# Refining an antibody against a Pseudomonas DUF3077 protein

The antibody covers a mostly helical surface on a DUF3077 domain-containing protein from Pseudomonas, where acidic side chains lie beside aromatic and aliphatic patches. Every structure and binding outcome here comes from a predictive model, with nothing measured.

Target sequence: MTHSPSPIFLIAPDIDNHTLLEYACVSLASASAMASDFARDLKGPQGQVLLGIQQSIMLGELAVNRALDNLDQP

Starting antibody Fv: VH: EVQLVESGGGLVQPGRSLRLSCAASGFTFSTSQMHWVRQVPGKGLEWVSGILLNDYLTGYVKSVKGRFTISRDNAKNSLYLQMNSLRAEDTALYYCVKWGYDKKEGRYTSSWGQGTLVTVSS VL: DIQMTQSPSTLSASVGDRVTITCRASQSILRRLAWYQQKPGKAPKFLIYKASNLARGTPSRFSGSGDGTEFSLTISSLQPDDFATYYCLENFVIPRTFGQGTKVEIK

In silico complex, binder last:
Amino acid sequence: MTHSPSPIFLIAPDIDNHTLLEYACVSLASASAMASDFARDLKGPQGQVLLGIQQSIMLGELAVNRALDNLDQP
Amino acid sequence: EVQLVESGGGLVQPGRSLRLSCAASGFTFSTSQMHWVRQVPGKGLEWVSGILLNDYLTGYVKSVKGRFTISRDNAKNSLYLQMNSLRAEDTALYYCVKWGYDKKEGRYTSSWGQGTLVTVSS
Amino acid sequence: DIQMTQSPSTLSASVGDRVTITCRASQSILRRLAWYQQKPGKAPKFLIYKASNLARGTPSRFSGSGDGTEFSLTISSLQPDDFATYYCLENFVIPRTFGQGTKVEIK
């Protein structure tokens, strides 16, 4: 499971929204790719659940990417 | 102005280790996305490793995973690449790269150092 | 990992020609693609981000297009300064992947 000696996840207060959303986009895209790859190795109900999870991640990624695009507008 | 200066390259034997450094200035280092990119002479560019968001998001190209470690020291504005178990195919010019939204510039930027040469041979 | 395939490998053209370089991704990367220009002995120069946005200092004769898996870089009227090798890079996932490069030669 996770290694617990790490501190709580902290984001510096000075990070601008462009940078935050770029990190979110990359993190979600990477997670979606991993979930899709893992689902191909599973059969039956476990693979179906994982594909459903991957779909939810992808929808989040699309929303975050749209928010990032809106910040790039004048 | 953004400046990135790599150092630590040189000639080493296979199986040995080398630590590359990149001194950074002219931007907020601690919140910036930093990368190492290498180029084998006469060949194309290869992304090697990157460190994003306070070390929470790091990655490595498959050929170096388990042998190379990217890190940074925000107090010294320095990026590092610890290269262990070096192989002949690691021979390349290694660039330090900043990429992302630059708050001071108000736009996306990609800034590169001039590179440091690593040669791995017997 | 995402594969990025550039074509052509080498392109010969005259000053004034319209030049187009293509880049194909093995899966959708939305519009998260960058273009770089590299001259011998120099570090790569940032040209285009998010498929179509010009970086600071990129001449207006450069343009980028594409979405999903197919992308192109176009130089509308080739100039002597444009002799270089061009690379695409996906900014979508970690690890990141460059295309193999396209060398533009001016005759």

Numbering runs sequentially along each chain. Antibody residues are labelled heavy or light, and the rest belong to the target. Each trial modifies the baseline, the best design so far, and is compared with it.

## Trial 1: heavy L53M and N54D

With heavy L53M and N54D in CDR-H2, predicted binding is improved. Leucine rests against target Y23, while the longer, flexible methionine also reaches I15. The asparagine only grazes L10 and A12, whereas aspartate settles against P7. Broader contact may explain the gain, though neither replacement can be credited alone. Both enter the baseline.

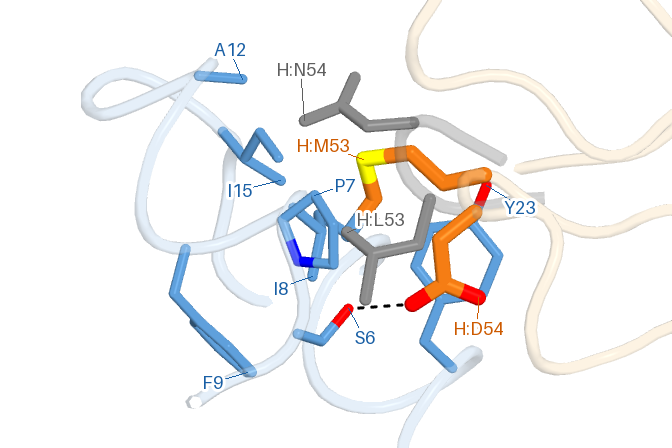
Heavy L53M and N54D near target P7, I15 and Y23, with old side chains gray, new ones orange and target residues blue. In every panel, a dashed line is a polar contact in that particular model; a bond that most other predictions lack is treated as absent in the text.

## Trial 2: heavy M53L and Y101R

Combining heavy M53L with Y101R in CDR-H3 reduces predicted binding. Leucine keeps Y23 but trades I15 for I11. Arginine lies against H18, as tyrosine does, and adds a salt bridge to D72. However, heavy W99 loses its packing on E22, and light R32 its salt bridge there. These losses may outweigh the new charge pair, and the baseline stays.

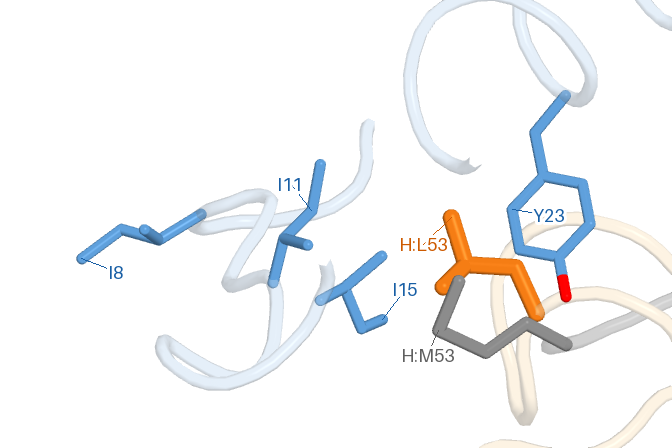
Heavy M53L with target I11, I15 and Y23.

## Trial 3: heavy L57N

Heavy L57N, in CDR-H2, improves predicted binding and is carried forward. Leucine presses against S27, whereas asparagine merely brushes S27 and Y23. Heavy L52 now packs against S27 and heavy W99 hydrogen-bonds to E22, although light K50 leaves L68. A smaller, polar side chain may let its neighbours seat better.

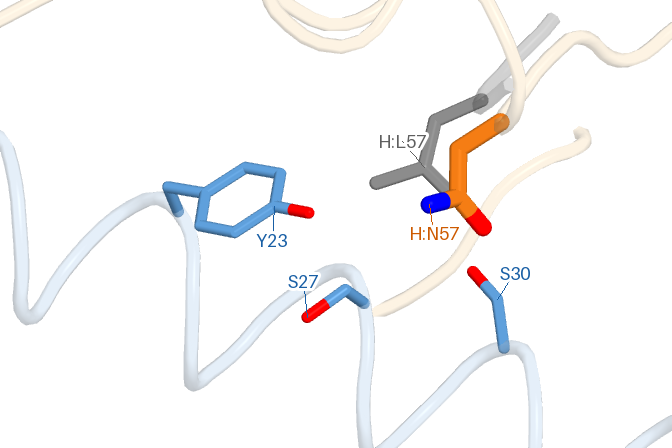
Heavy L57N with target Y23, S27 and S30.

## Trial 4: heavy Y101L

After heavy Y101L, predicted binding is sharply reduced. Tyrosine lies against H18, but the leucine variant yields no reliable pose, so its contacts are unknown. A flat ring plausibly suits the histidine better than a branched aliphatic group. The baseline keeps tyrosine.

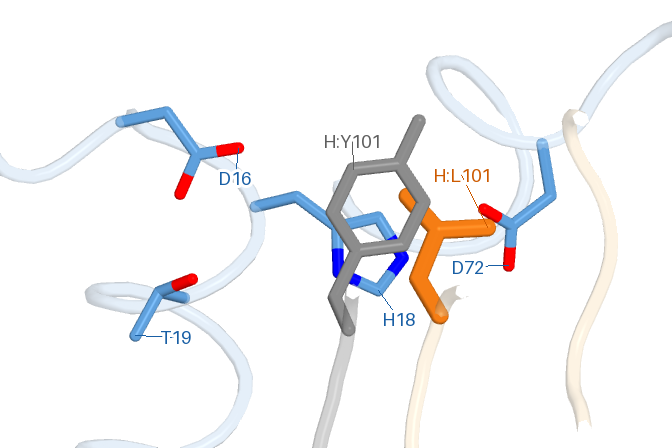
Heavy Y101L with target D16, H18, T19 and D72.

## Trial 5: heavy N57T

Heavy N57T leaves predicted binding essentially unchanged. Threonine, like asparagine, only skims Y23 and S27, suggesting that either small polar residue serves. Heavy D54 gains a backbone hydrogen bond with S6 and heavy Y56 meets P5, without evident benefit. Asparagine stays.

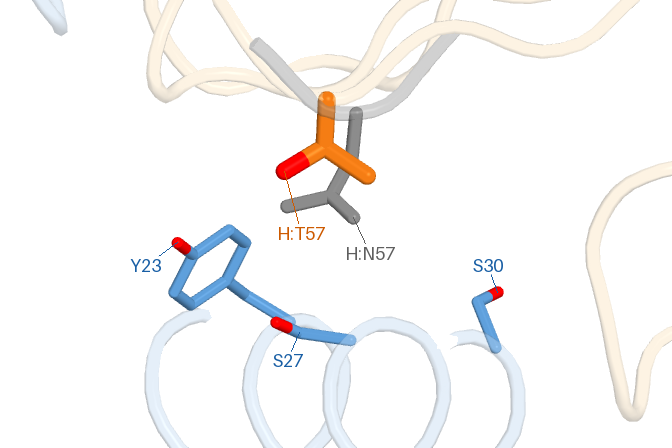
Heavy N57T with target Y23, S27 and S30.

## Trial 6: light L30Q and R96I

Light L30Q in CDR-L1 and R96I in CDR-L3 together reduce predicted binding severely. In the baseline, the leucine nestles against L62 and N65, and the arginine hardly reaches V26. The variant cannot be placed with confidence. Losing either a hydrophobic contact or a charge could be responsible, and neither replacement is kept.

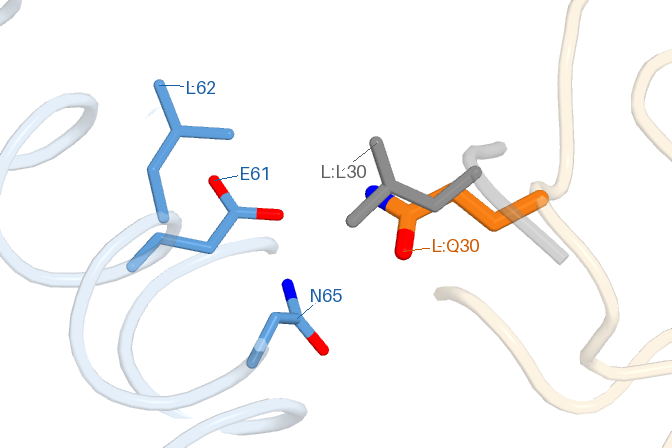
Light L30Q with target E61, L62 and N65.

## Trial 7: light F92R

Predicted binding is improved by light F92R in CDR-L3. Phenylalanine lies against A29 and E61, offering nothing to the glutamate's negative charge. Arginine forms a salt bridge with E61, which probably suits this spot better. Heavy M53 also picks up F9. The replacement joins the baseline.

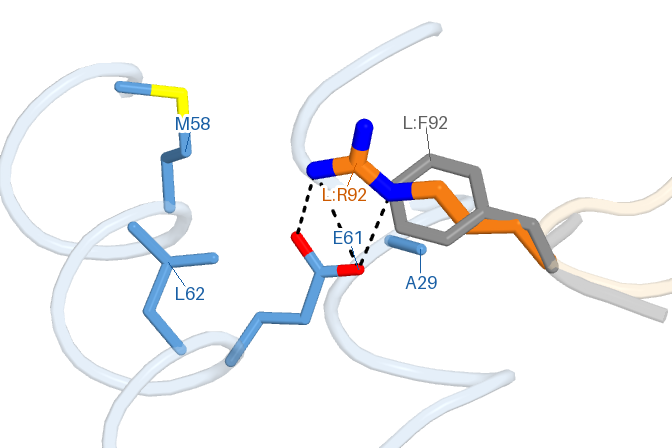
Light F92R with target A29, M58, E61 and L62.

## Trial 8: heavy T31N and D54Q

Heavy T31N in CDR-H1, paired with D54Q, gives reduced predicted binding. Threonine's packing on I15 gives way to a backbone hydrogen bond with Y23. Heavy D54, which by now leans on Y23 and hydrogen-bonds to it, becomes a longer glutamine that reaches F9 and the L10 backbone instead. Heavy L52 loses S27, and heavy W99 its hydrogen bond to E22. The new contacts seem a poor exchange, and both replacements are dropped.

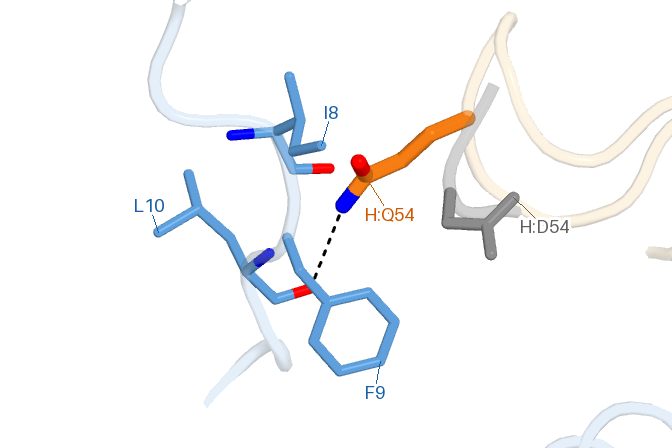
Heavy D54Q with target I8, F9 and L10, with the old binder laid onto the new pose.

## Trial 9: heavy Y101W

With heavy Y101W, predicted binding is about the same. Tryptophan rests on H18 just as tyrosine does. Set beside the leucine result, this suggests that an aromatic face matters more than the particular ring. Tyrosine remains.

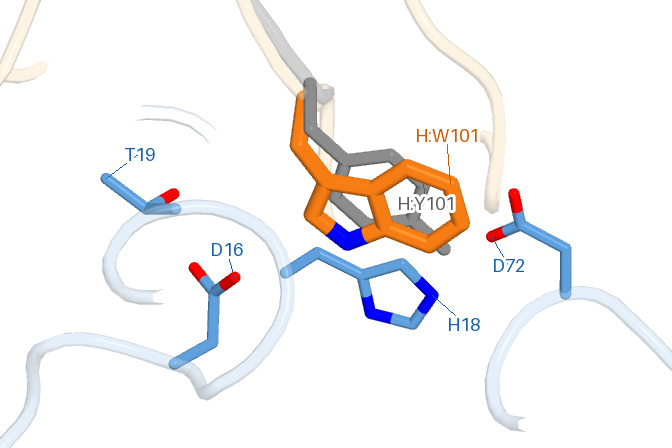
Heavy Y101W with target D16, H18, T19 and D72.

## Trial 10: heavy Y56H and Y101W

Making heavy Y56H in CDR-H2 along with Y101W leaves predicted binding effectively unchanged. Neither tyrosine nor histidine at heavy 56 holds a lasting target contact, and tryptophan preserves the packing on H18. The baseline is retained.

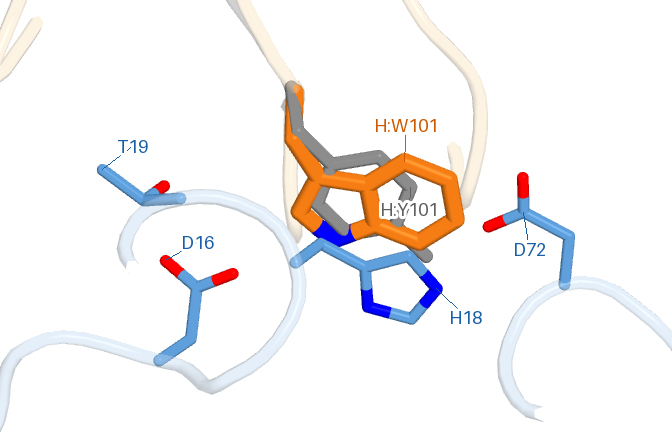
Heavy Y101W, from the paired replacement, with target H18 and T19.

## Trial 11: heavy D54G and light R92N

Predicted binding is greatly reduced by heavy D54G with light R92N. Glycine has no side chain to maintain the packing and hydrogen bond at Y23. Asparagine, short and neutral, gives up the E61 salt bridge and only grazes that area. Heavy contacts with F9, S27 and E22 also suffer. Two apparent anchors vanish together, so their shares of the loss are unknown. Neither replacement is adopted.

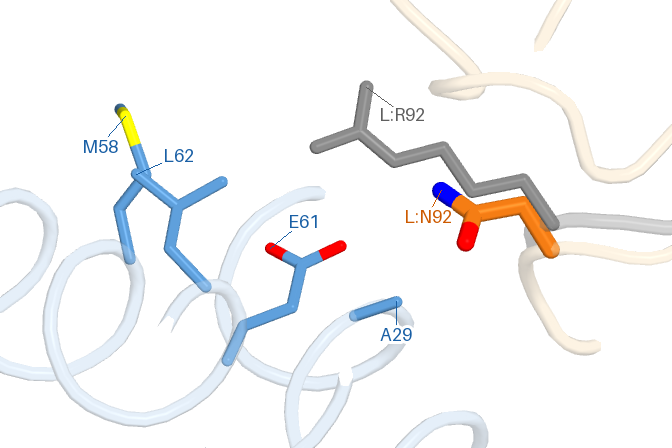
Light R92N with target A29, M58, E61 and L62.

## Trial 12: light L30W

Light L30W reduces predicted binding. Leucine fits against both L62 and N65, while tryptophan keeps L62, loses N65 and hydrogen-bonds to E61. The bulky ring may fit this helical surface less well despite the added bond. Leucine stays.

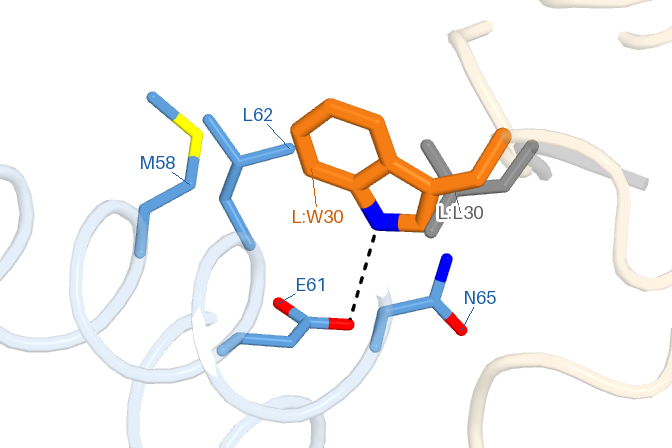
Light L30W with target E61, L62 and N65.

## Trial 13: light N91M and V93A

Light N91M and V93A, both in CDR-L3, improve predicted binding. Methionine touches V26 as faintly as asparagine does, and alanine keeps valine's contacts with A29 and S30, so local contacts do not explain the gain. Farther off, heavy K103 meets D16, and heavy Y108 packs against and hydrogen-bonds to D72, perhaps reflecting a small shift in fit. The pair enters the baseline.

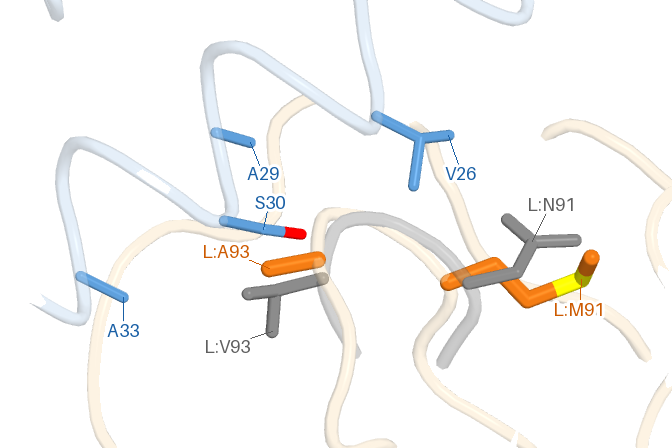
Light N91M and V93A with target V26, A29, S30 and A33.

## Trial 14: heavy W99L and light R92Y

With heavy W99L in CDR-H3 and light R92Y, predicted binding is strongly reduced. Tryptophan covers E22, whereas leucine makes no stable contact. Tyrosine lies against A29 and E61 but cannot form arginine's salt bridge. Light K50 loses its salt bridge to E22, and heavy Y108 moves from D72 to E22. Weaker engagement of both glutamates is a likely cause, and the baseline stands.

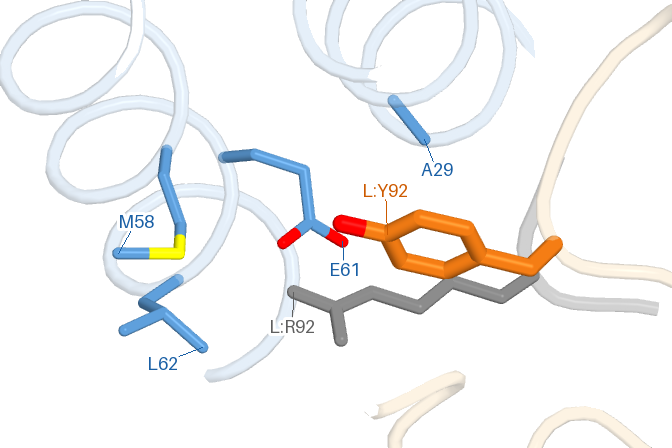
Light R92Y with target A29, M58, E61 and L62.

## Trial 15: heavy Y101W and light R32K

Predicted binding is roughly unchanged by heavy Y101W with light R32K in CDR-L1. The ring at heavy 101 still meets H18. Lysine exchanges arginine's E22 salt bridge for a hydrogen bond to N65, and heavy W99 loses its packing on E22. Some contacts at E22 thus appear dispensable, perhaps because light K50 still pairs with it. Neither replacement is carried forward.

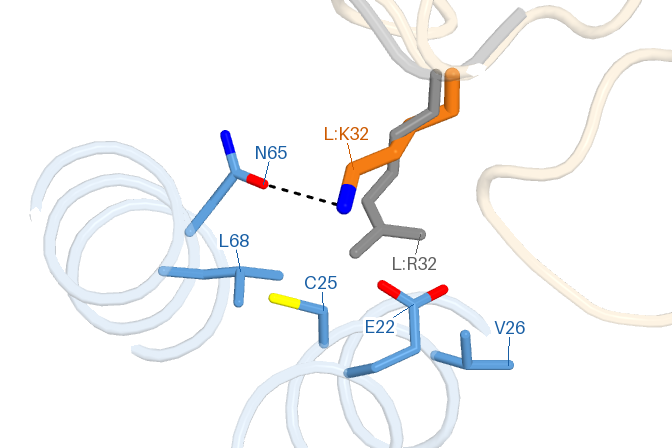
Light R32K with target E22, V26 and N65.

## Trial 16: heavy Y56H

Heavy Y56H alone makes no appreciable difference to predicted binding. Tyrosine has no persistent contact and histidine just brushes S6, so this position seems peripheral. Tyrosine is kept.

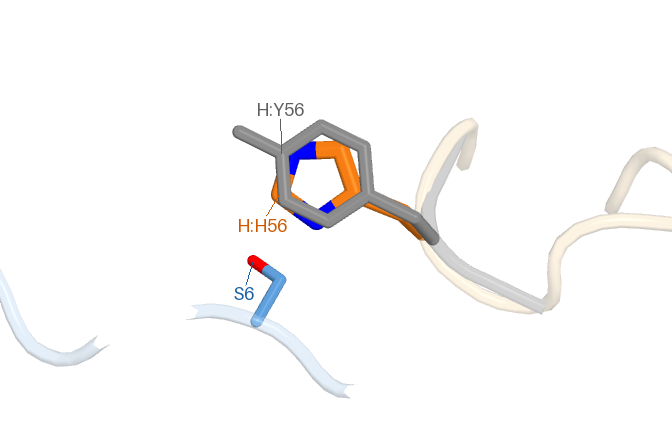
Heavy Y56H with target S6.

## The final design

The best design emerges from trial 13 and carries heavy L53M, N54D and L57N with light N91M, F92R and V93A. Its predicted binding is greatly improved over the start, and its interface is modelled with confidence.

Final antibody Fv: VH: EVQLVESGGGLVQPGRSLRLSCAASGFTFSTSQMHWVRQVPGKGLEWVSGILMDDYNTGYVKSVKGRFTISRDNAKNSLYLQMNSLRAEDTALYYCVKWGYDKKEGRYTSSWGQGTLVTVSS VL: DIQMTQSPSTLSASVGDRVTITCRASQSILRRLAWYQQKPGKAPKFLIYKASNLARGTPSRFSGSGDGTEFSLTISSLQPDDFATYYCLEMRAIPRTFGQGTKVEIK

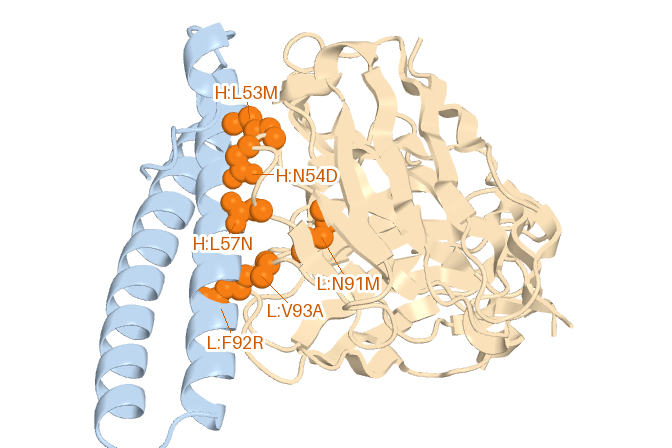
The final complex, with the target pale blue, the binder pale orange and side chains that differ from the start as orange spheres.

## What this target wants

The predictions favor positive charge facing the target's acidic residues: light R92 at E61, light K50 at E22 and D72, and light R32 at E22, where lysine is tolerated alongside heavy Y101W. They also favor aromatic side chains in CDR-H3, with heavy W99 and Y108 at E22 and tyrosine or tryptophan at heavy 101 against H18.

Around target Y23, the preferred arrangement is hydrophobic heavy L52 and M53, a hydrogen-bonding heavy D54, and a small polar residue at heavy 57. Heavy T31 covers I8 and I15. On the light chain, L30 suits L62 and N65, A93 suffices against A29 and S30, and the I94 backbone hydrogen-bonds to S30.

The predictions argue against leucine at heavy 101 and against tryptophan at light 30 or phenylalanine at light 92. Removing heavy D54 or W99, or making light L30 polar, also looks risky, though that evidence comes only from paired replacements.